The target is an extradiol ring-cleavage dioxygenase LigAB LigA subunit domain-containing protein from Kangiella, or possibly one domain of it.

Target sequence: MSTLNKFLTELGTNAKLLEDYKAEPVATMKAAGLNSDEIDAVQHANIAKVKELIGDGGEYPVVVHNVKEHNL

Starting nanobody, numbered sequentially: QVQLVESGGGPVEAGGSLRLSCAASGRTDSLQAFAWFRQAPGKEREFLSVLRWIVGITSIADSVKGRFTMSRDPAKITVYLQMNGLKPEDTAVYYCAAKRGGLGSDTPSEEEYADWGQGTQVTVSS

In silico complex, binder last:
């Protein structure tokens, strides 16, 4: 499982990571080991690139379907 | 351009529940966020919630927190608004909006959303 896929999956299950991401998205992604291409794809909403970087061109991460609601 | 189609509105009794859907089609390759807004008669359009598409993170306006929940189905490129404990003051036209591409945040500003659905009427009777 790619680092990007692991990160997106963990955002859906780890409240601390989610809080960190909401406060400082780029710093949190760097700390999780994402490279600049991965960070750029997420920040610019590049869905095609995210799918490519996950390594399964047809699958969006399923586990993020149920990301819990949080405040802004 | 993204085409947005809302559905699921209608009449409901106070205390009841509805789930609104907003299906997206067209240029969906760079969706940044979806938002729900509503507009009651004689009032300005009100921000309700936003979902950031890739990460799936949602935010809910304080006025409806605890009653409304936003979610998505990535396979269908569809977002939902689950509305529970409905009150007569929730009567409004509910709009789905989307913004594509670029750096952005989950802001309540309707001006940042380029694509809008036609709206679906929700009428809550006492």

All structures and outcomes here come from computation, and no affinity has been measured.

## Mutant 1: positions 56 and 58

G56→R and T58→Y, both in the binder's CDR2, rank about the same as the starting design, which stays the incumbent. The mutations add a long cation and an aromatic ring, but neither design has a reliably predicted pose, so no contacts can be assigned.

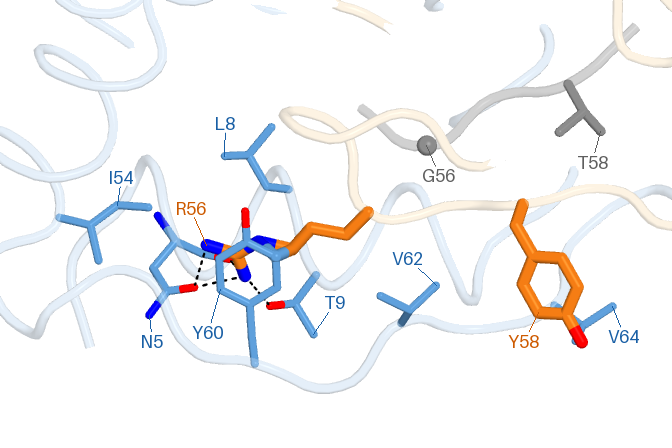
G56→R and T58→Y near target L8, Y60, V62 and V64, with old side chains gray, new ones orange and target residues blue. In every panel, a dashed line is a polar contact in that particular model; the description keeps to bonds found in a majority of the models.

## Mutant 2: positions 55 and 106

V55→L in CDR2 with D106→G in CDR3 ranks worse and is dropped. One mutation lengthens a hydrophobic side chain, while the other removes a charge and loosens the backbone. With the pose still uncertain, contacts cannot explain the decline.

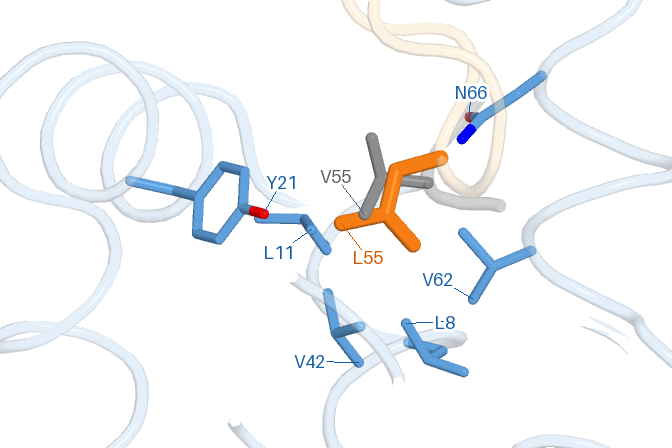
V55→L with target L8, L11, Y21 and V42.

## Mutant 3: positions 55 and 58

Combining V55→L with T58→Y gives a mutant that is inferior by the score. Both mutations enlarge CDR2 side chains, yet the extra nonpolar surface yields no dependable pose. The starting design is kept.

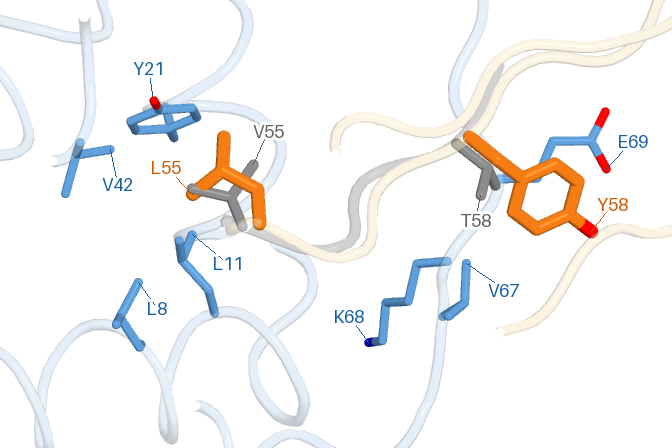
V55→L and T58→Y with target L11, Y21, V67 and K68.

## Mutant 4: positions 56 and 108

With G56→R and the CDR3 mutation P108→D, the ranking is essentially unchanged, and so is the incumbent. Charged residues replace two that strongly influence loop shape, but the binder's placement remains unresolved.

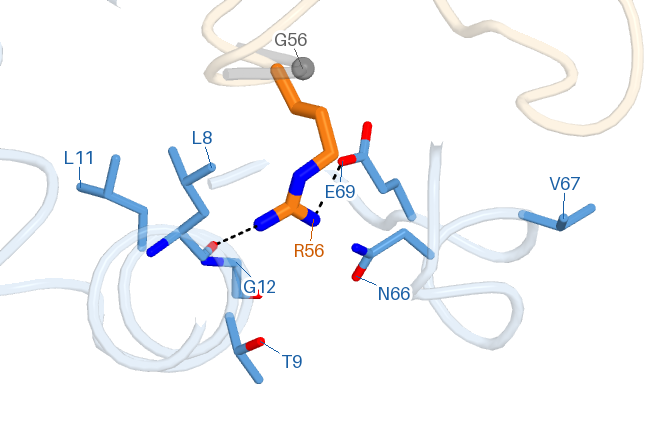
G56→R with target L8, L11, N66 and V67.

## Mutant 5: positions 30 and 54

Computed binding goes down with S30→G in CDR1 and I54→P in CDR2, and the pair is discarded. Glycine frees a backbone and proline constrains one. Without a credible pose before or after, neither effect can be tied to the interface.

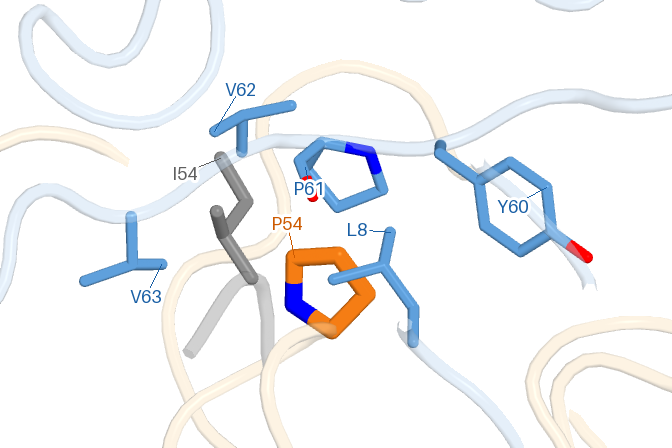
I54→P with target L8, Y60, P61 and V62, the old binder laid onto the new pose.

## Mutant 6: positions 30 and 59

S30→F in CDR1 with S59→G in CDR2 ranks better and becomes the incumbent. A confident pose now appears, with F30 lying against target N46 and G59 just grazing target H70.

The phenyl ring offers a broad packing surface that serine lacks, while glycine may let CDR2 bend or approach more closely. Either could account for the gain, since the two arrive together.

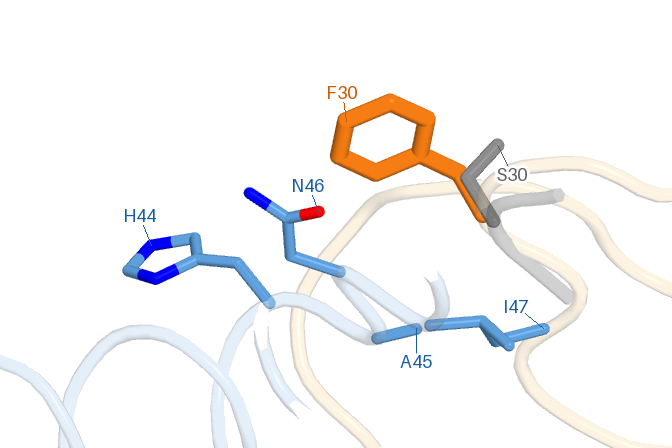
S30→F with target H44, A45, N46 and I47.

## Mutant 7: positions 54 and 103

I54→L with L103→S in CDR3 ranks far worse and is rejected. In the incumbent, I54 sits in a hydrophobic patch formed by target V42, A45, I47 and V50, while L103 rests on target Q43 and H44. The mutant has no reliable pose.

Leucine keeps isoleucine's size but moves its branch point, and serine gives up most of leucine's packing surface. Either change could unseat the binder.

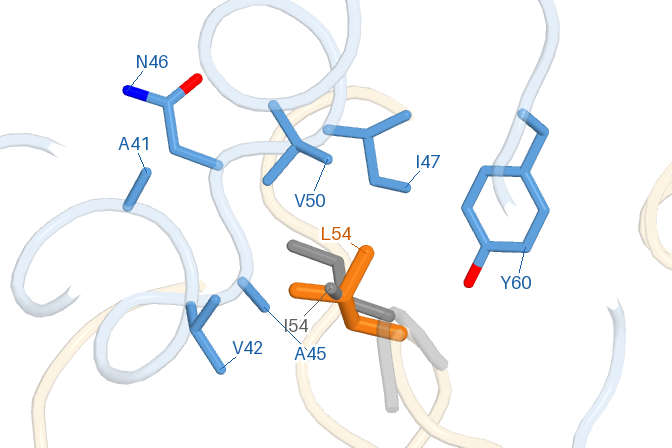
I54→L with target V42, A45, I47 and V50.

## Mutant 8: position 55

On its own, V55→L sends computed binding sharply down, so valine stays. V55 packs against target L11 and Y21, and with leucine the pose becomes uncertain. Both residues suit a nonpolar site, which suggests that the longer side chain fits poorly as this incumbent holds the loop.

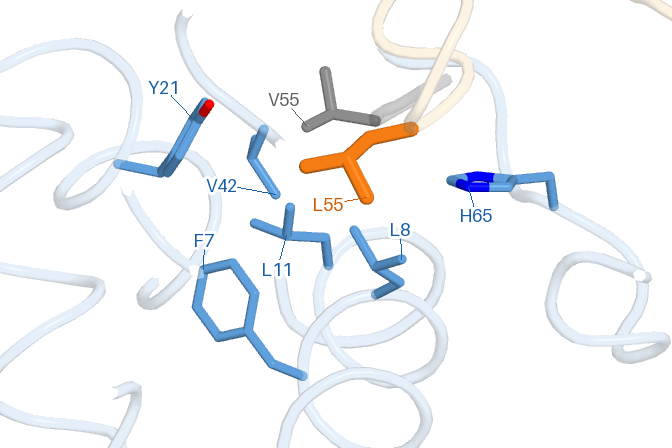
V55→L with target L8, L11, Y21 and V42, the mutant laid onto the earlier design's pose.

## Mutant 9: positions 57 and 106

The mutant carrying I57→V in CDR2 and D106→P ranks lower and is set aside. V57 keeps isoleucine's contacts with target L18 and Y21 and adds target K22, which also gains a hydrogen bond to the backbone of binder T58.

Proline, however, cannot reproduce the hydrogen bond from D106 to target H70 and makes no lasting contact. Binder Q32 also loses its bond to the backbone of target Q43. These polar losses may outweigh the gains, though the valine is not tested separately.

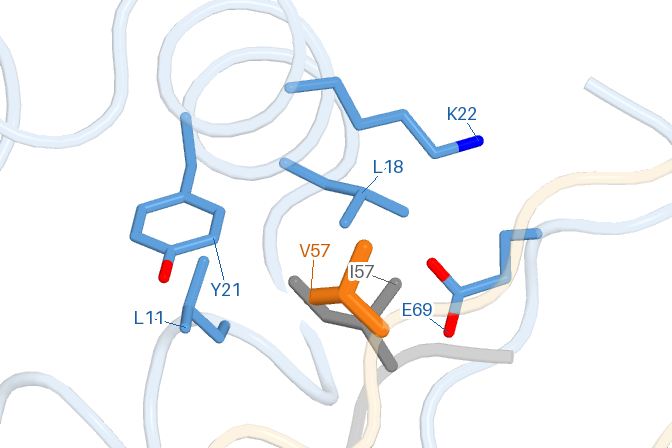
I57→V with target L18, Y21 and K22.

## Mutant 10: positions 32 and 58

Q32→I in CDR1 with T58→V is inferior by the score, leaving the incumbent in place. I32 still touches target A45 but has no amide to bond with the backbone of target Q43. T58 packs on target V67 and bonds to the target K68 backbone, whereas V58 packs on target V64 and pairs its backbone with target H65 and V67.

Elsewhere, binder F30 gains a backbone hydrogen bond with target A45, and binder L103 leaves target H44. Removing two polar side chains may be costly, but so much rearranges that the cause is unclear.

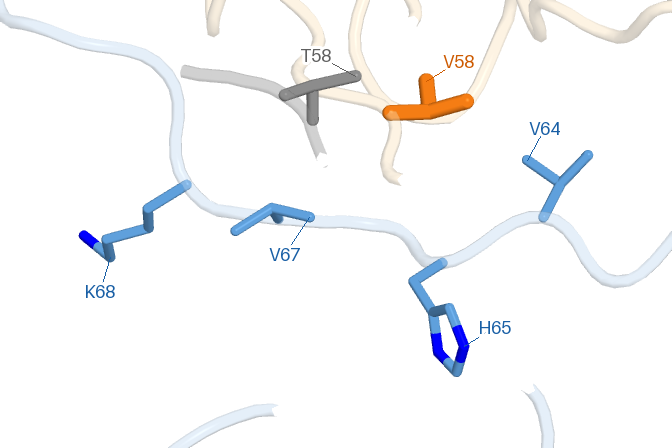
T58→V with target V64, H65, V67 and K68.

## Mutant 11: position 54

I54→W ranks far lower and is not kept. Isoleucine's packing against target V42, A45, I47 and V50 gives way to an unresolved pose. Tryptophan is also hydrophobic, so the likely problem is fitting a large, flat ring where a compact branched chain sits.

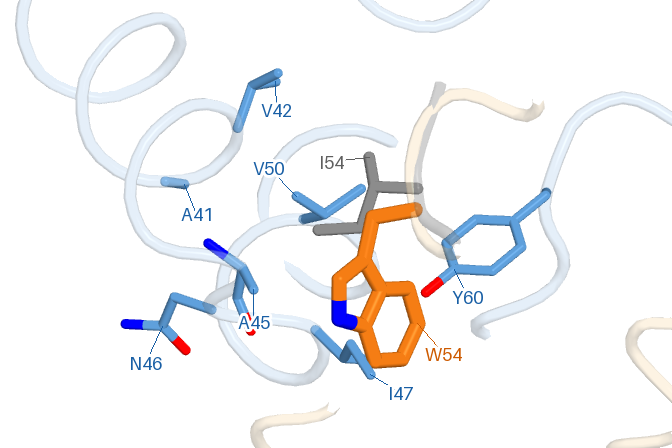
I54→W with target V42, A45, I47 and V50, the mutant laid onto the earlier design's pose.

## Mutant 12: positions 58 and 108

Computed binding goes up with T58→Y and P108→D, and this mutant becomes the incumbent. Where threonine touches target V67 and bonds to the target K68 backbone, tyrosine packs along target V67, K68 and E69 and forms backbone-to-backbone hydrogen bonds with target K68 and H70. Position 108 has no steady contact as either residue.

Binder F30 also gains a backbone bond with target A45, binder L51 reaches target V67, and binder I57 reaches target H70. A large ring plausibly helps CDR2 lie along the target's C-terminal loop, although D108 could contribute by reshaping CDR3. Neither mutation comes with a gain in its earlier pairings, so context seems to matter.

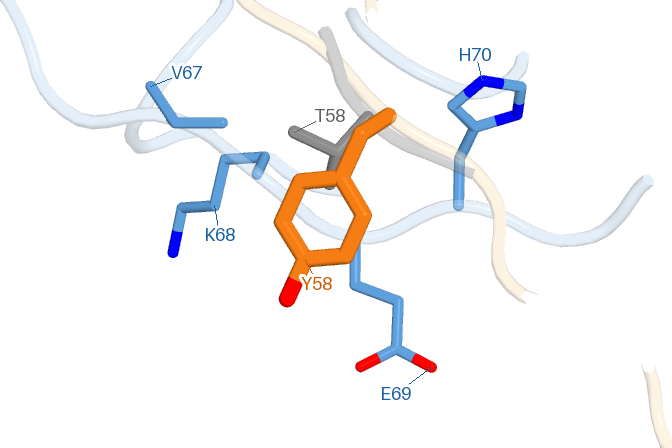
T58→Y with target V67, K68, E69 and H70.

## Mutant 13: positions 54 and 102

I54→K with G102→A in CDR3 is far inferior by the score and is abandoned. The incumbent's I54 occupies the target's hydrophobic patch and G102 brushes target Q43 and H44, but the mutant cannot be placed with confidence. Burying lysine's charge among nonpolar residues is probably unfavorable, and alanine's methyl group may also disturb CDR3.

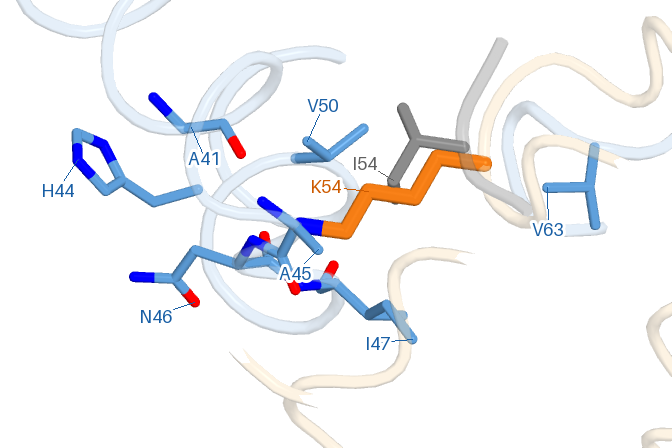
I54→K with target A45, I47 and V50, the mutant laid onto the earlier design's pose.

## Mutant 14: position 54

Under I54→T, computed binding falls steeply, and isoleucine is retained. No dependable pose survives the change. Threonine branches like isoleucine but is shorter and brings a hydroxyl to the site lined by target V42, A45, I47 and V50. Taken with the other substitutions here, this suggests that the patch selects for both shape and hydrophobicity.

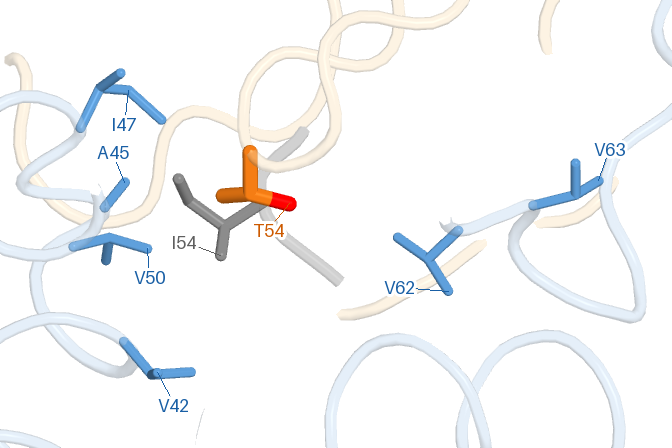
I54→T with target V42, A45, I47 and V50.

## Mutant 15: positions 32 and 101

Q32→N with G101→V in CDR3 ranks much worse, and the incumbent stands. Q32 bonds to the backbone of target Q43 and packs on target A45, while G101 lightly touches target H44. The mutant's pose is uncertain.

Asparagine keeps the amide but may be too short to reach, and valine may crowd a spot that suits glycine. The two effects cannot be separated.

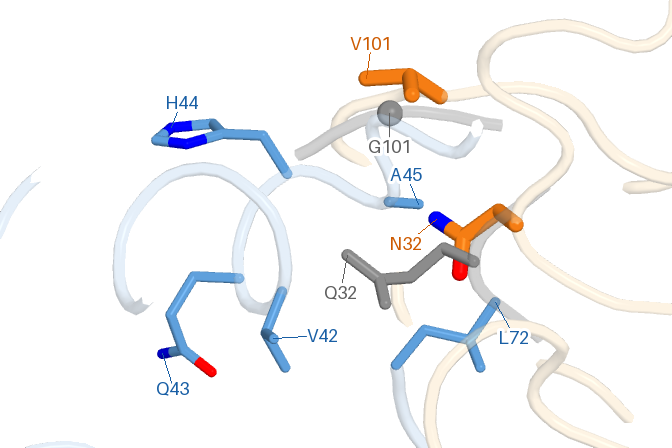
Q32→N and G101→V with target Q43, H44 and A45.

## Mutant 16: positions 30 and 51

Computed binding drops heavily with F30→Y and the CDR2 mutation L51→D, so neither is carried forward. In the incumbent, F30 packs on target N46 and shares a backbone bond with target A45, and L51 packs on target V67. The mutant has no trustworthy pose.

A carboxylate against valine is the more obvious mismatch, but tyrosine's added hydroxyl cannot be ruled out as a cause.

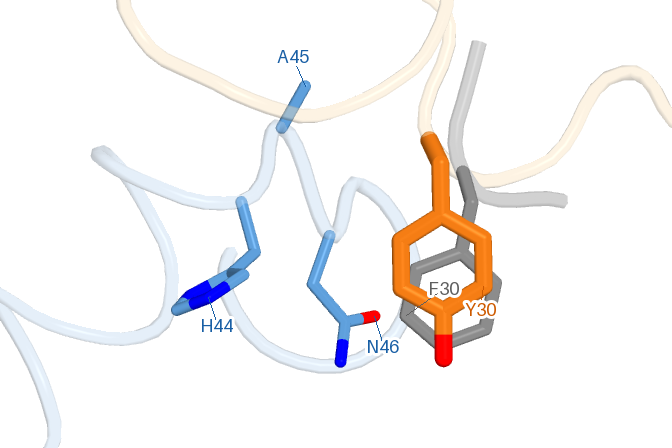
F30→Y with target H44, A45 and N46.

## Mutant 17: position 55

V55→L, now on the incumbent carrying Y58 and D108, ranks far better and takes its place. V55 touches target L8, L11 and Y21, whereas L55 packs only on target Y21, and the pose shifts.

Binder F47, in the framework, moves from target L72 to H70, and binder V50 takes up target L72. Binder L51 moves from target V67 to V64, while binder I57 leaves target Y21.

The gain therefore seems to come from reseating the interface as a whole. The same mutation ranks far worse in mutant 8, which lacks only Y58 and D108, so its value depends on one or both of them. Y58 alone does not suffice on the starting design, as mutant 3 shows.

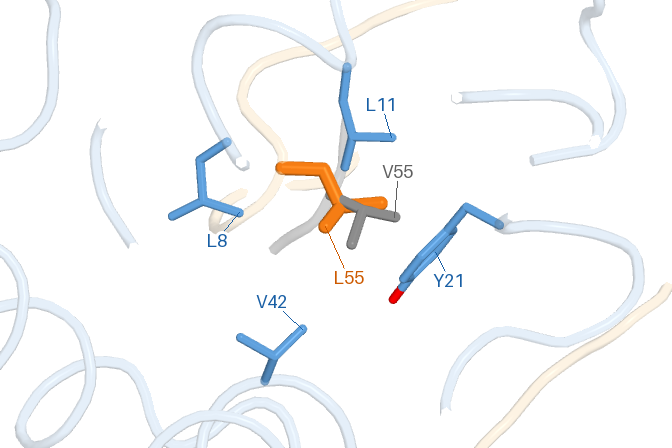
V55→L with target L8, L11, Y21 and V42.

## Mutant 18: positions 30 and 107

F30→N with T107→M in CDR3 ranks far lower and is dropped. The incumbent's F30 packs on target A45 and N46. Its T107 bonds to target N71 through both backbone and side chain, bonds to the backbone of target L72, and packs against that residue.

The mutant loses the confident pose. Asparagine lacks the ring's packing surface and methionine lacks the hydroxyl, so either end of the interface could be responsible.

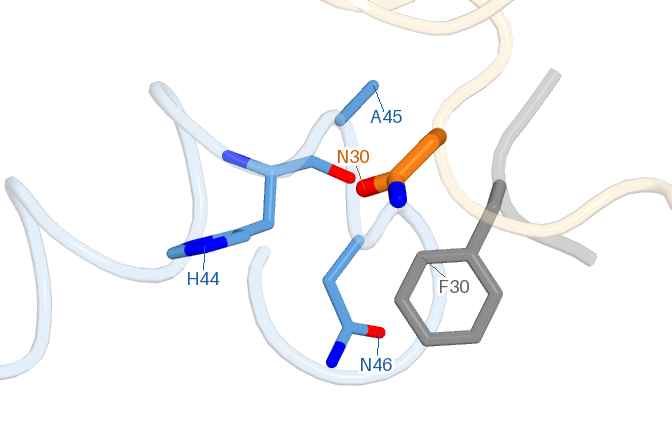
F30→N with target H44, A45 and N46.

## Mutant 19: positions 31 and 105

L31→Y in CDR1 with S105→A in CDR3 is greatly inferior by the score and is not adopted. L31 packs on target I47 and the S105 backbone bonds to target N71, but the mutant has no settled pose. Alanine could in principle keep a backbone bond, which casts suspicion on tyrosine's bulk, although serine may help shape its loop.

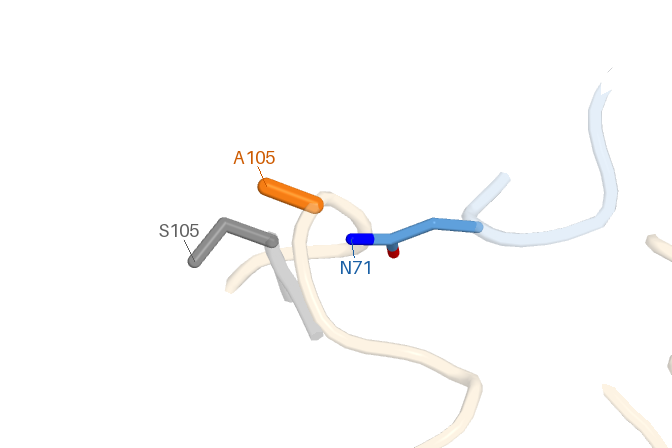
S105→A with target N71, the mutant laid onto the earlier design's pose.

## The resulting design

Mutant 17 is the best overall and ranks far above the start, with a confidently predicted interface. It carries S30→F, V55→L, T58→Y, S59→G and P108→D.

Final sequence: QVQLVESGGGPVEAGGSLRLSCAASGRTDFLQAFAWFRQAPGKEREFLSVLRWILGIYGIADSVKGRFTMSRDPAKITVYLQMNGLKPEDTAVYYCAAKRGGLGSDTDSEEEYADWGQGTQVTVSS

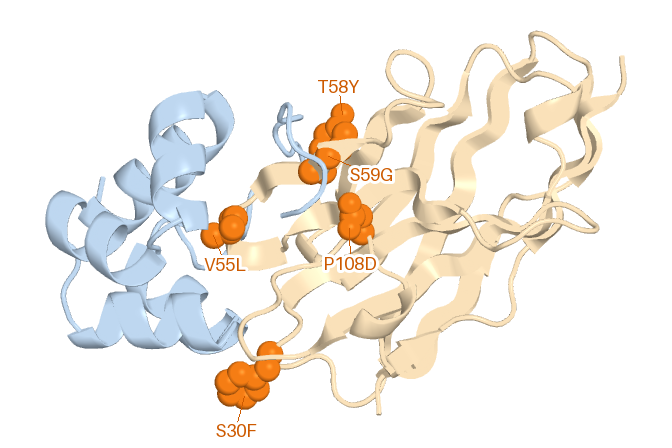
The whole final complex, with the target pale blue, the binder pale orange and side chains that differ from the start as orange spheres.

## What this target wants

The predictions favor a hydrophobic CDR2 centered on isoleucine at binder position 54, which finally contacts target L8, V42, A45, N46, I47, V50 and Y60. Around it, binder W53 and L31 pack on target I47, and binder F30 and Q32 on target A45. Binder L55 and I57 cover target Y21 and L18, respectively, with leucine at 55 favored only in the background containing Y58 and D108.

Along the target's C-terminal loop, the models favor packing combined with hydrogen bonds. Binder Y58 lies over target V64, H65 and N66, and the backbones of binder G56 and Y58 pair with that stretch, beside the small G59. Binder S105 and T107 bond to target N71, and binder R52 and T107 to the backbone of target L72. Binder D108, initially without a partner, now bonds to target H70. Framework residues F47, K65, R72 and P74 extend the binder's contact along this loop.

The clearest changes to avoid are bulky aromatic or small polar residues at binder position 54. Paired mutations also argue, less directly, against charge at 51 or 54, enlarging L31, G101 or G102, and giving up the ring at 30 or the polar side chains at 32, 106 and 107. Because the predicted pose can shift, a mutation that ranks poorly in one background may deserve another test once its surroundings change.